Side-chain substitutions in a nanobody against BolA

The target is the DNA-binding transcriptional regulator BolA from Acetobacteraceae: MGKSQMRLNRMKKIVETALAPQEMAIEDESHRHAHHSAVKHAEIGGGETHYRMVIVSQKFMGMNRVQRSRLVHELLREEFTTGLHALALTLKTPEEYESLPKIRP

The starting nanobody, numbered sequentially along its chain, is: EVQLVESGGGLVQAGGSLRLSCVASGITIGNNFLAWYRQPPGNERDWVATILKSLTLYADSVKGRFTVSRDNAKNTLYLQMNSLEPEDTATYYCWDATNNIWGQGTLVTVSS

Co-folded model of the target and the binder:
């Protein structure tokens, strides 16, 4: 297995186990930050420092945006100690998440 | 057959304490995603606390005063409420989010 996806796979498993999401997408966005630092993806095996996550879970019900973010950060706390730098989070309940095929006029 | 039943609510003076219980039957709560919510009179249901395995999280308004816990041997979720304030007056509900099952609620009234 390639080591460049180990953090992604750990985070995916943690979120799946804890939140049983109806929808989830995780994207490594580290390449967008390589031009603004001395660190390059090729030198550290593809970055794994910046991620965008979309998580749709009924387990967010009744929580506001800050509370949902707090939950996700607590679930992934250990990753921040081992190289995770930033998460861009979209956290919705299934009722809030719209899968409409188009925007109405 | 599958039920969550809350108990331990009642009338208490400000500064007092109560312990709410939520007993599950027909399911095992185990390490499920469990939560307490409350609905103040005339308002929407607000999140109070979550327990998932060893992780606990609290709404800012109750942090330091309320403690969520579970006893898997008794298949029971607890909410220890200390230093109660009149704004804690609400019907309290437990929720097993893993199975999407709600209890019927227990009323807590905190008088000044």
């Amino acid at each position: 297995m390639g080591k460049s996806q180990m953090r992604l796979n750990r985070m995916k498993k943690i979120v799946e186990t804890a939140l049983a999401p109806q929808e989830m997408a995780i994207e490594d966005e580290s390449h967008r930050h390589a031009h603004h630092s001395a660190v390059k993806h090729a030198e550290i095996g593809g970055g794994e420092t910046h991620y965008r996550m979309v998580i749709v879970s009924q387990k967010f019900m009744g929580m506001n945006r800050v509370q949902r973010s707090r939950l996700v950060h607590e679930l992934l706390r250990e990753e921040f100690t081992t190289g995770l730098h930033a998460l861009a989070l979209t956290l919705k309940t299934p009722e809030e998440y719209e899968s409409l095929p188009k925007i109405r006029p | 057959e599958v039920q969550l039943v809350e108990s331990g609510g009642g009338l208490v003076q400000a500064g007092g304490s109560l312990r709410l219980s939520c007993v599950a039957s027909g399911i095992t709560i185990g390490n499920n995603f469990l939560a307490w919510y409350r609905q103040p009179p005339g308002n929407e249901r607000d999140w109070v606390a979550t327990i998932l395995k060893s992780l606990t999280l609290y709404a800012d308004s109750v942090k330091g005063r309320f403690t969520v816990s579970r006893d898997n041997a008794k298949n029971t979720l607890y909410l220890q409420m200390n230093s109660l304030e009149p704004e804690d007056t609400a019907t309290y509900y437990c929720w097993d989010a893993t199975n999407n099952i709600w209890g019927q609620g227990t009323l807590v009234t905190v008088s000044s």

Every structure and binding outcome here is a computational prediction, and none comes from an assay.

Q: What does T50V do in CDR2 of the starting design, our first parent?

A: Predicted affinity is lower. The binder's Thr50 only grazes the target's Met63, and with valine the complex cannot be placed confidently. Valine has a similar shape but no hydroxyl, so that polar group may matter.

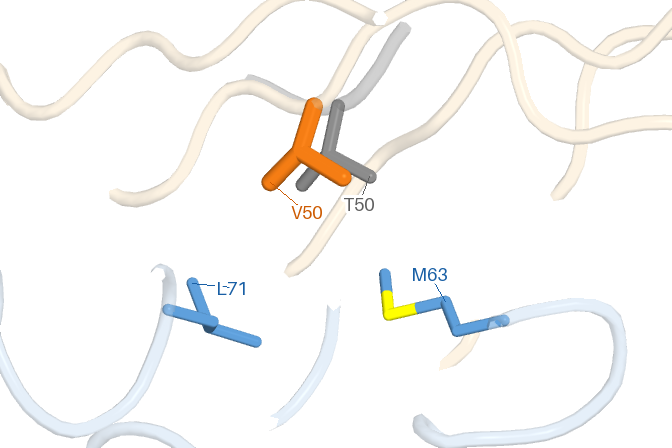
T50V near the target's Met63 and Leu71, with the old side chain gray, the new one orange and target residues blue. In every panel, a dashed line is a polar contact in that particular model; some don't hold up in repeat predictions, and the text doesn't count them.

Q: What happens with F33R/L52Y/A59W?

A: The modelled interaction gets much weaker, and no reliable pose emerges. In the parent, Phe33 of CDR1 rests against the target's Lys59 and Leu71, while in CDR2 Leu52 meets Ala18 and Ala59 skims Gln67. Arginine near Lys59 could be repelled, but this step cannot separate the substitutions.

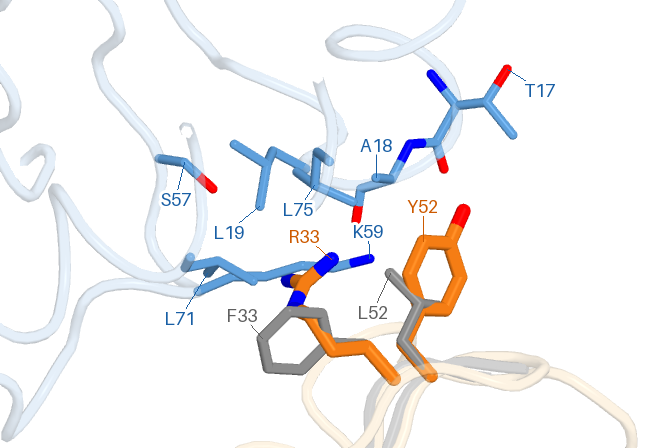
F33R and L52Y overlaid on the parent's pose, near the target's Ala18, Lys59, Leu71 and Leu75.

Q: How does F33Q/L55N/A97E fare?

A: Predicted affinity is lower, with an uncertain binding position. The binder's Phe33, Leu55 in CDR2 and Ala97 in CDR3 supply nonpolar contact with the target's Lys59, Leu71 and Glu74. Making all three polar probably sacrifices that packing.

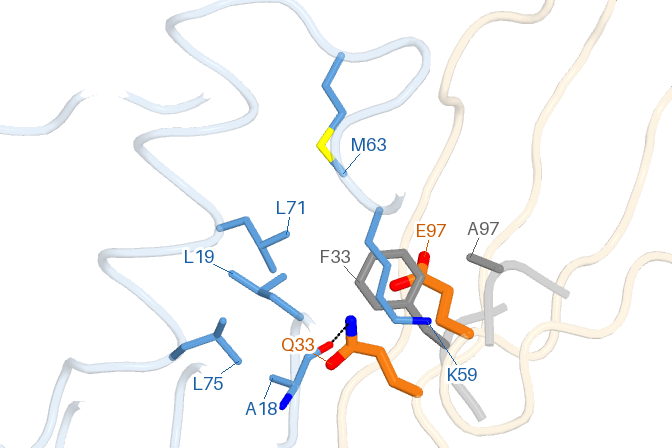
F33Q and A97E with the target's Lys59, Met63 and Leu71.

Q: Does T98S in CDR3 make a difference?

A: The modelled interaction is essentially unchanged, so the parent stays. Threonine and serine both just brush the target's Lys59, suggesting that the methyl group contributes little.

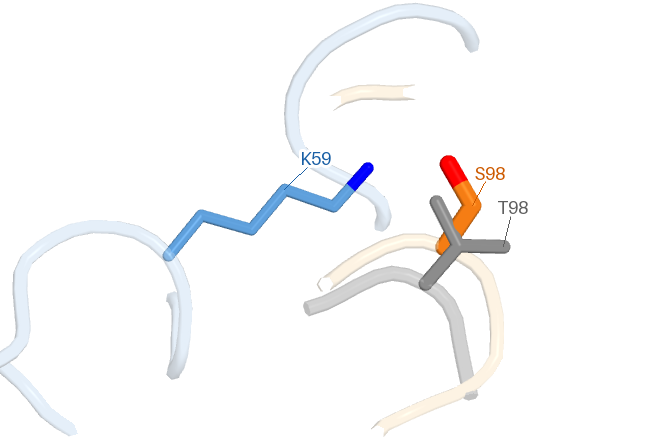
T98S beside the target's Lys59.

Q: What about L55I/W95Q/T98N?

A: Predicted affinity is higher, and this becomes the parent. The binder's Ile55 keeps the contact with the target's Glu74 and adds Leu75, while Asn98 forms a hydrogen bond to Lys59. In CDR3, Trp95 lies against the target's Gln58, Lys59 and Met61, whereas Gln95 hardly reaches Met61. The new contacts may outweigh that loss, though no substitution is tested alone here.

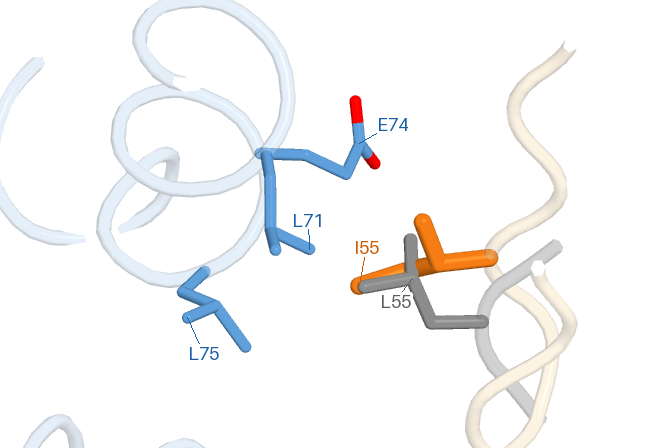
L55I with the target's Leu71, Glu74 and Leu75.

Q: Where does F33S/L57Y/Y58V lead?

A: To much lower predicted affinity and no dependable pose. The parent's Phe33 touches the target's Lys59, Met63 and Leu71, and in CDR2 Leu57 also meets Leu71 while Tyr58 grazes Gln67. Serine may leave a gap, and tyrosine at 57 may crowd the helix.

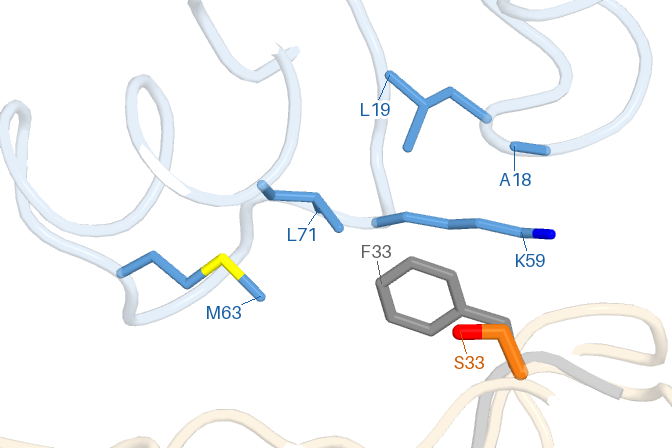
F33S overlaid on the parent's pose, near the target's Lys59, Met63 and Leu71.

Q: And I55D/L57Q/N98Q?

A: The modelled interaction weakens sharply, leaving the geometry unresolved. The binder's Ile55 and Leu57 cover the target's Leu71, Glu74 and Leu75. Polar replacements probably suit those leucines poorly, and aspartate may repel Glu74. The longer Gln98 could also miss the hydrogen bond to the target's Lys59.

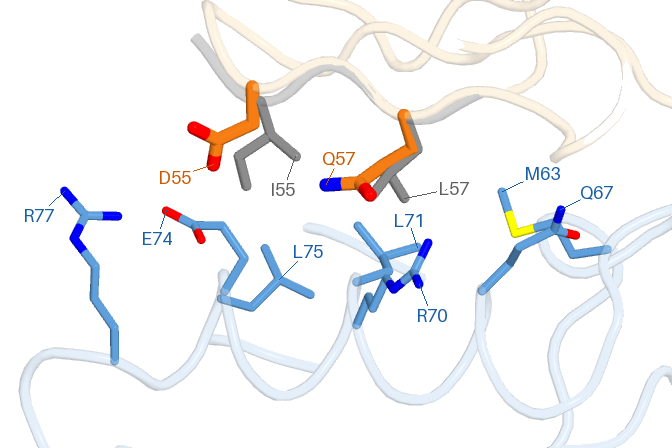
L57Q and I55D overlaid on the parent's pose, by the target's Leu71, Glu74 and Leu75.

Q: What comes of L52I/I55F/L57F?

A: Predicted affinity is far lower, and no trustworthy arrangement is found. These CDR2 positions face the target's Ala18, Leu71, Glu74 and Leu75 in the parent. All stay hydrophobic, so shape is the likelier problem, whether from the rings or from the shifted branch at 52.

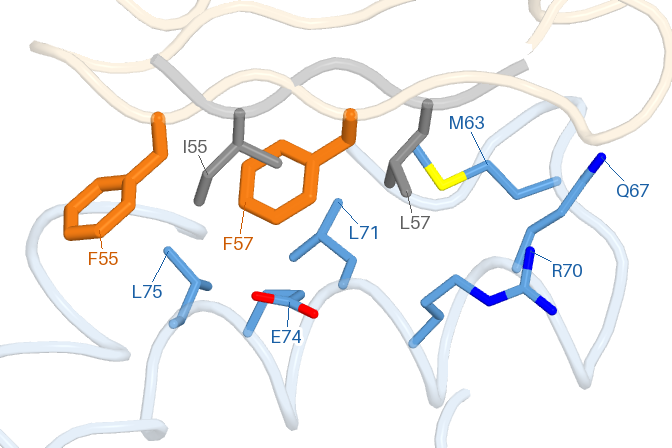
L57F and I55F with the target's Arg70, Leu71, Glu74 and Leu75.

Q: How does the complex respond to F33Q/L57K/A59H?

A: The modelled interaction becomes far weaker, with the placement in doubt. The binder's Phe33 and Leu57 both contact the target's Leu71, and glutamine and lysine probably cover it less well. Histidine also adds bulk where the binder's Ala59 skims the target's Gln67.

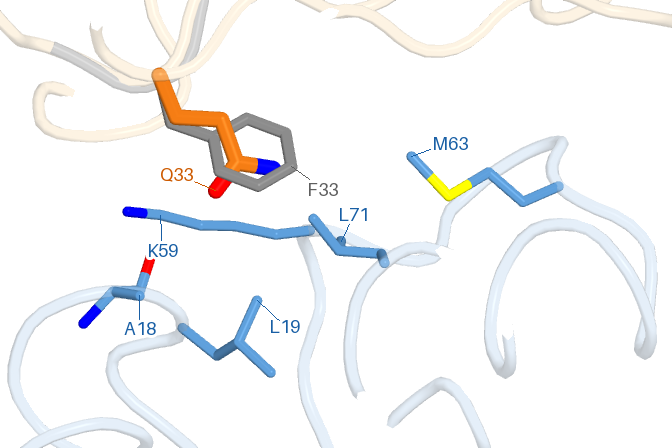
F33Q overlaid on the parent's pose, near the target's Lys59, Met63 and Leu71.

Q: What is the effect of L52I/A59V/N98E?

A: Predicted affinity falls a long way, and the pose is unreliable. The parent's Leu52, Ala59 and Asn98 meet the target's Ala18, Gln67 and Lys59, respectively. Glutamate might be expected to pair with lysine, but nothing shows that it does, and any of the substitutions could be responsible.

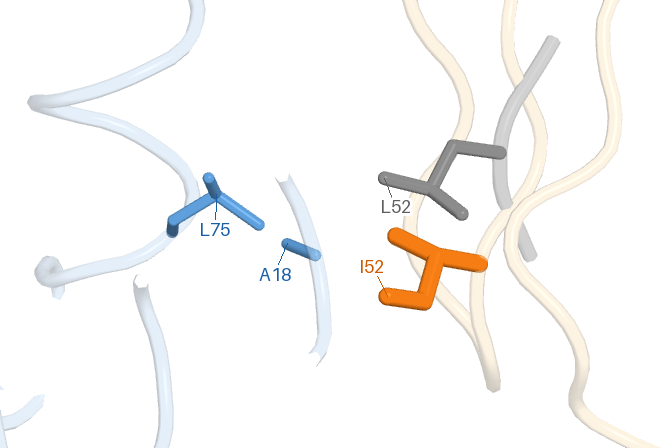
L52I near the target's Ala18 and Leu75.

Q: What does T50W do on its own?

A: The modelled interaction gets much weaker. The binder's Thr50 now sits against the target's Met63, and tryptophan gives no convincing pose. Together with the valine result, this suggests a site that suits a small side chain with a hydroxyl.

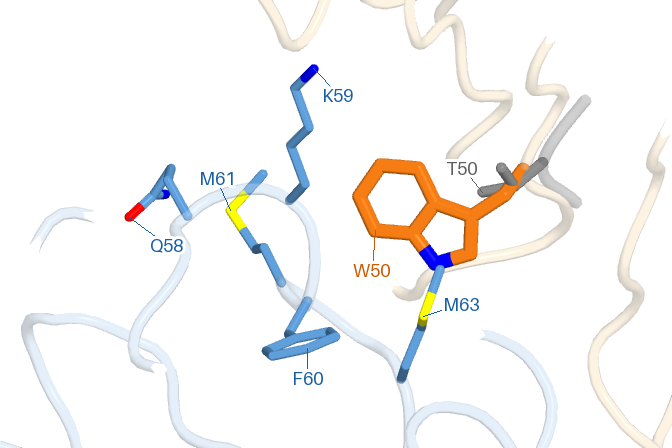
T50W overlaid on the parent's pose, near the target's Lys59, Met61 and Met63.

Q: And N98T alone?

A: Predicted affinity is much lower, and the docking becomes uncertain. The binder's Asn98 hydrogen-bonds to the target's Lys59, which threonine and serine only brushed earlier. The amide probably has the reach they lack, and this parent appears to depend on it.

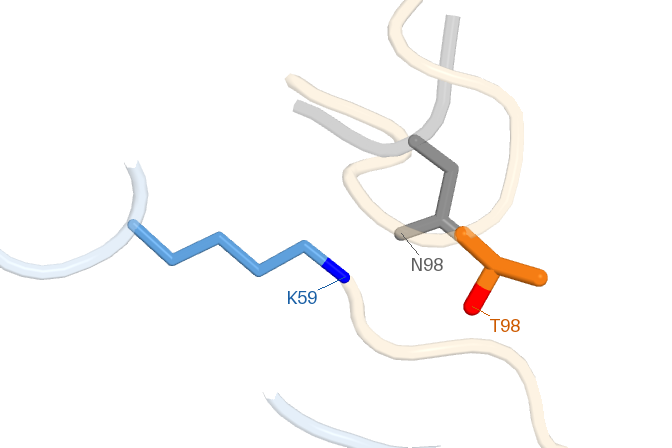
N98T beside the target's Lys59.

Q: What happens with L52Y by itself?

A: The modelled interaction gets much stronger, giving a new parent. The binder's Tyr52 keeps leucine's contact with the target's Ala18 and extends to Leu75, so its ring plausibly spans these helical residues. The earlier loss with F33R/L52Y/A59W may therefore reflect the other substitutions, although the parent also differs.

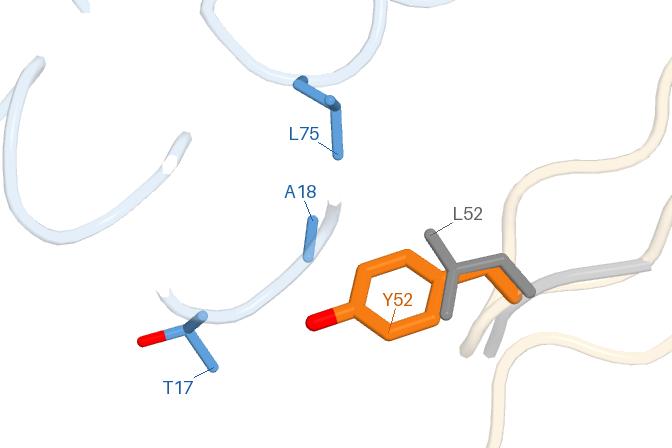
L52Y with the target's Thr17, Ala18 and Leu75.

Q: How does L57I/Q95W turn out?

A: Predicted affinity is higher, and both substitutions are carried forward. The binder's Ile57 contacts the target's Arg70 and Leu71, as leucine does in the parent. Trp95 regains the packing against the target's Gln58, Lys59 and Met61 that glutamine lacks. The restored ring is the more visible explanation, but this step does not isolate it.

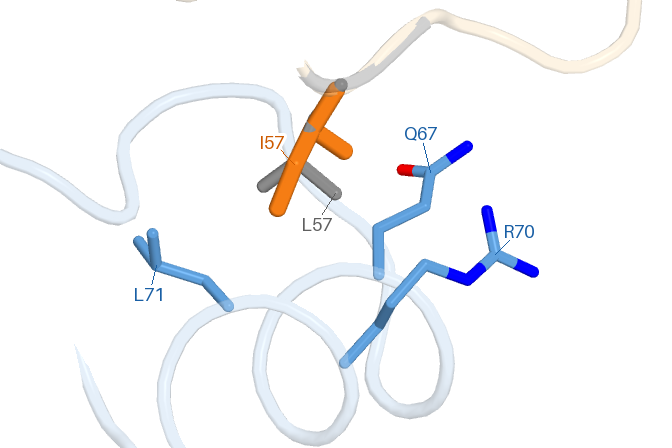
L57I with the target's Gln67, Arg70 and Leu71.

Q: What does I55E bring?

A: Much lower predicted affinity. The binder's Glu55 forms a salt bridge with the target's Arg77 but gives up isoleucine's contacts with Glu74 and Leu75. The ion pair apparently cannot repay the lost packing, and the negative charge on Glu74 may add to the cost.

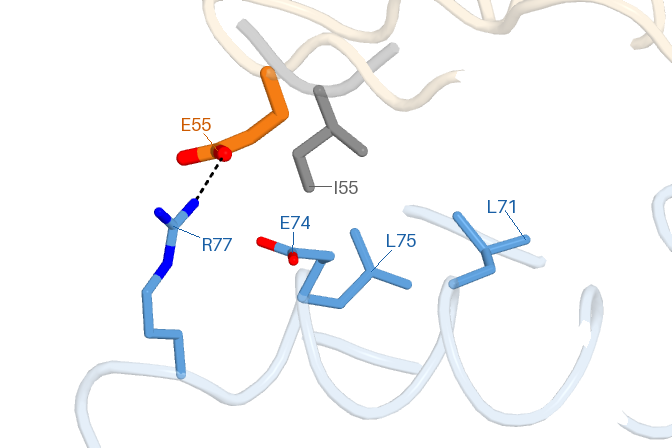
I55E with the target's Glu74, Leu75 and Arg77.

Q: What follows from F33A/I55S/N98S?

A: The modelled interaction is far weaker, with no well-defined pose. Smaller side chains probably leave the target's Leu71 and Leu75 less covered and forfeit the hydrogen bond to its Lys59, though their separate costs are unknown.

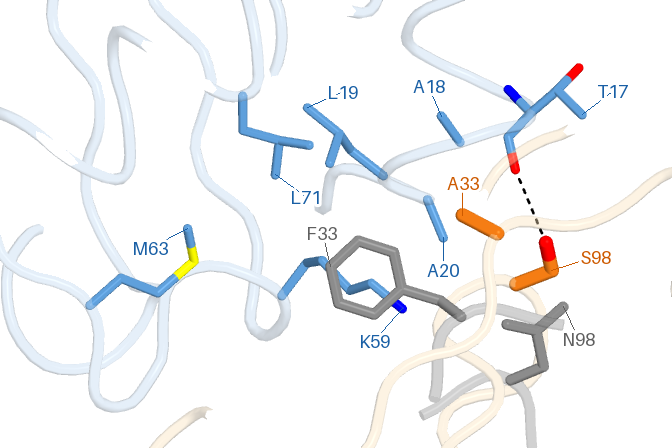
F33A and N98S with the target's Lys59, Met63 and Leu71.

The best design comes from the L57I/Q95W step and differs from the start by L52Y/L55I/L57I/T98N. Its predicted affinity is much higher than the start's, and its interface is modelled with confidence.

Its sequence is: EVQLVESGGGLVQAGGSLRLSCVASGITIGNNFLAWYRQPPGNERDWVATIYKSITIYADSVKGRFTVSRDNAKNTLYLQMNSLEPEDTATYYCWDANNNIWGQGTLVTVSS

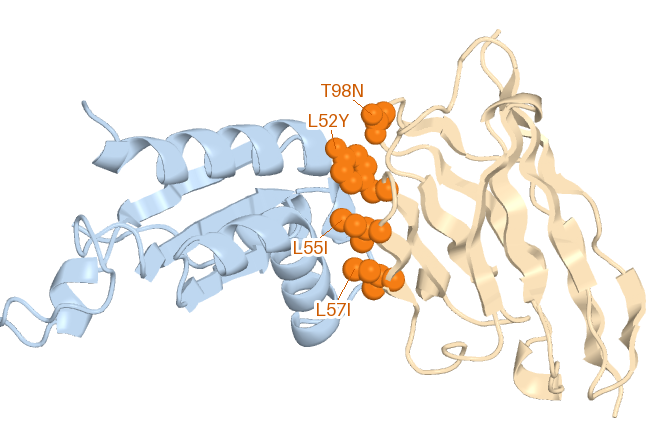
The final complex, with the target pale blue, the binder pale orange and side chains that differ from the start as orange spheres.

So what does this target want? On its helical surface, the predictions favor well-fitted hydrophobic cover: an aromatic binder Tyr52 across the target's Ala18 and Leu75, aliphatic Ile55 against Glu74 and Leu75, and isoleucine or leucine at 57 against Arg70 and Leu71. They also favor keeping the binder's Phe33 between the target's Lys59 and Leu71, although it is only ever replaced alongside other residues.

At the target's Lys59, the favored binder residues are Asn98 for a hydrogen bond, with Ala97 and Trp95 for packing. Trp95 also meets the target's loop at Met61, where small, polar Thr50 lies nearby against Met63. The binder's framework adds contacts that no step tests: Tyr37 hydrogen-bonds to the backbone of Met61, Trp102 rests against that residue, and Trp47 covers Gly62, Met63 and Gln67. The binder's Lys63 remains close to the like charge of the target's Arg70.

The predictions disfavor valine or tryptophan at binder position 50, glutamate at 55 even with a salt bridge, and a return to threonine at 98. Less certainly, since the evidence comes from combined substitutions, they argue against small or polar residues at 33, polar or aromatic ones at 55 and 57, and added bulk at 59.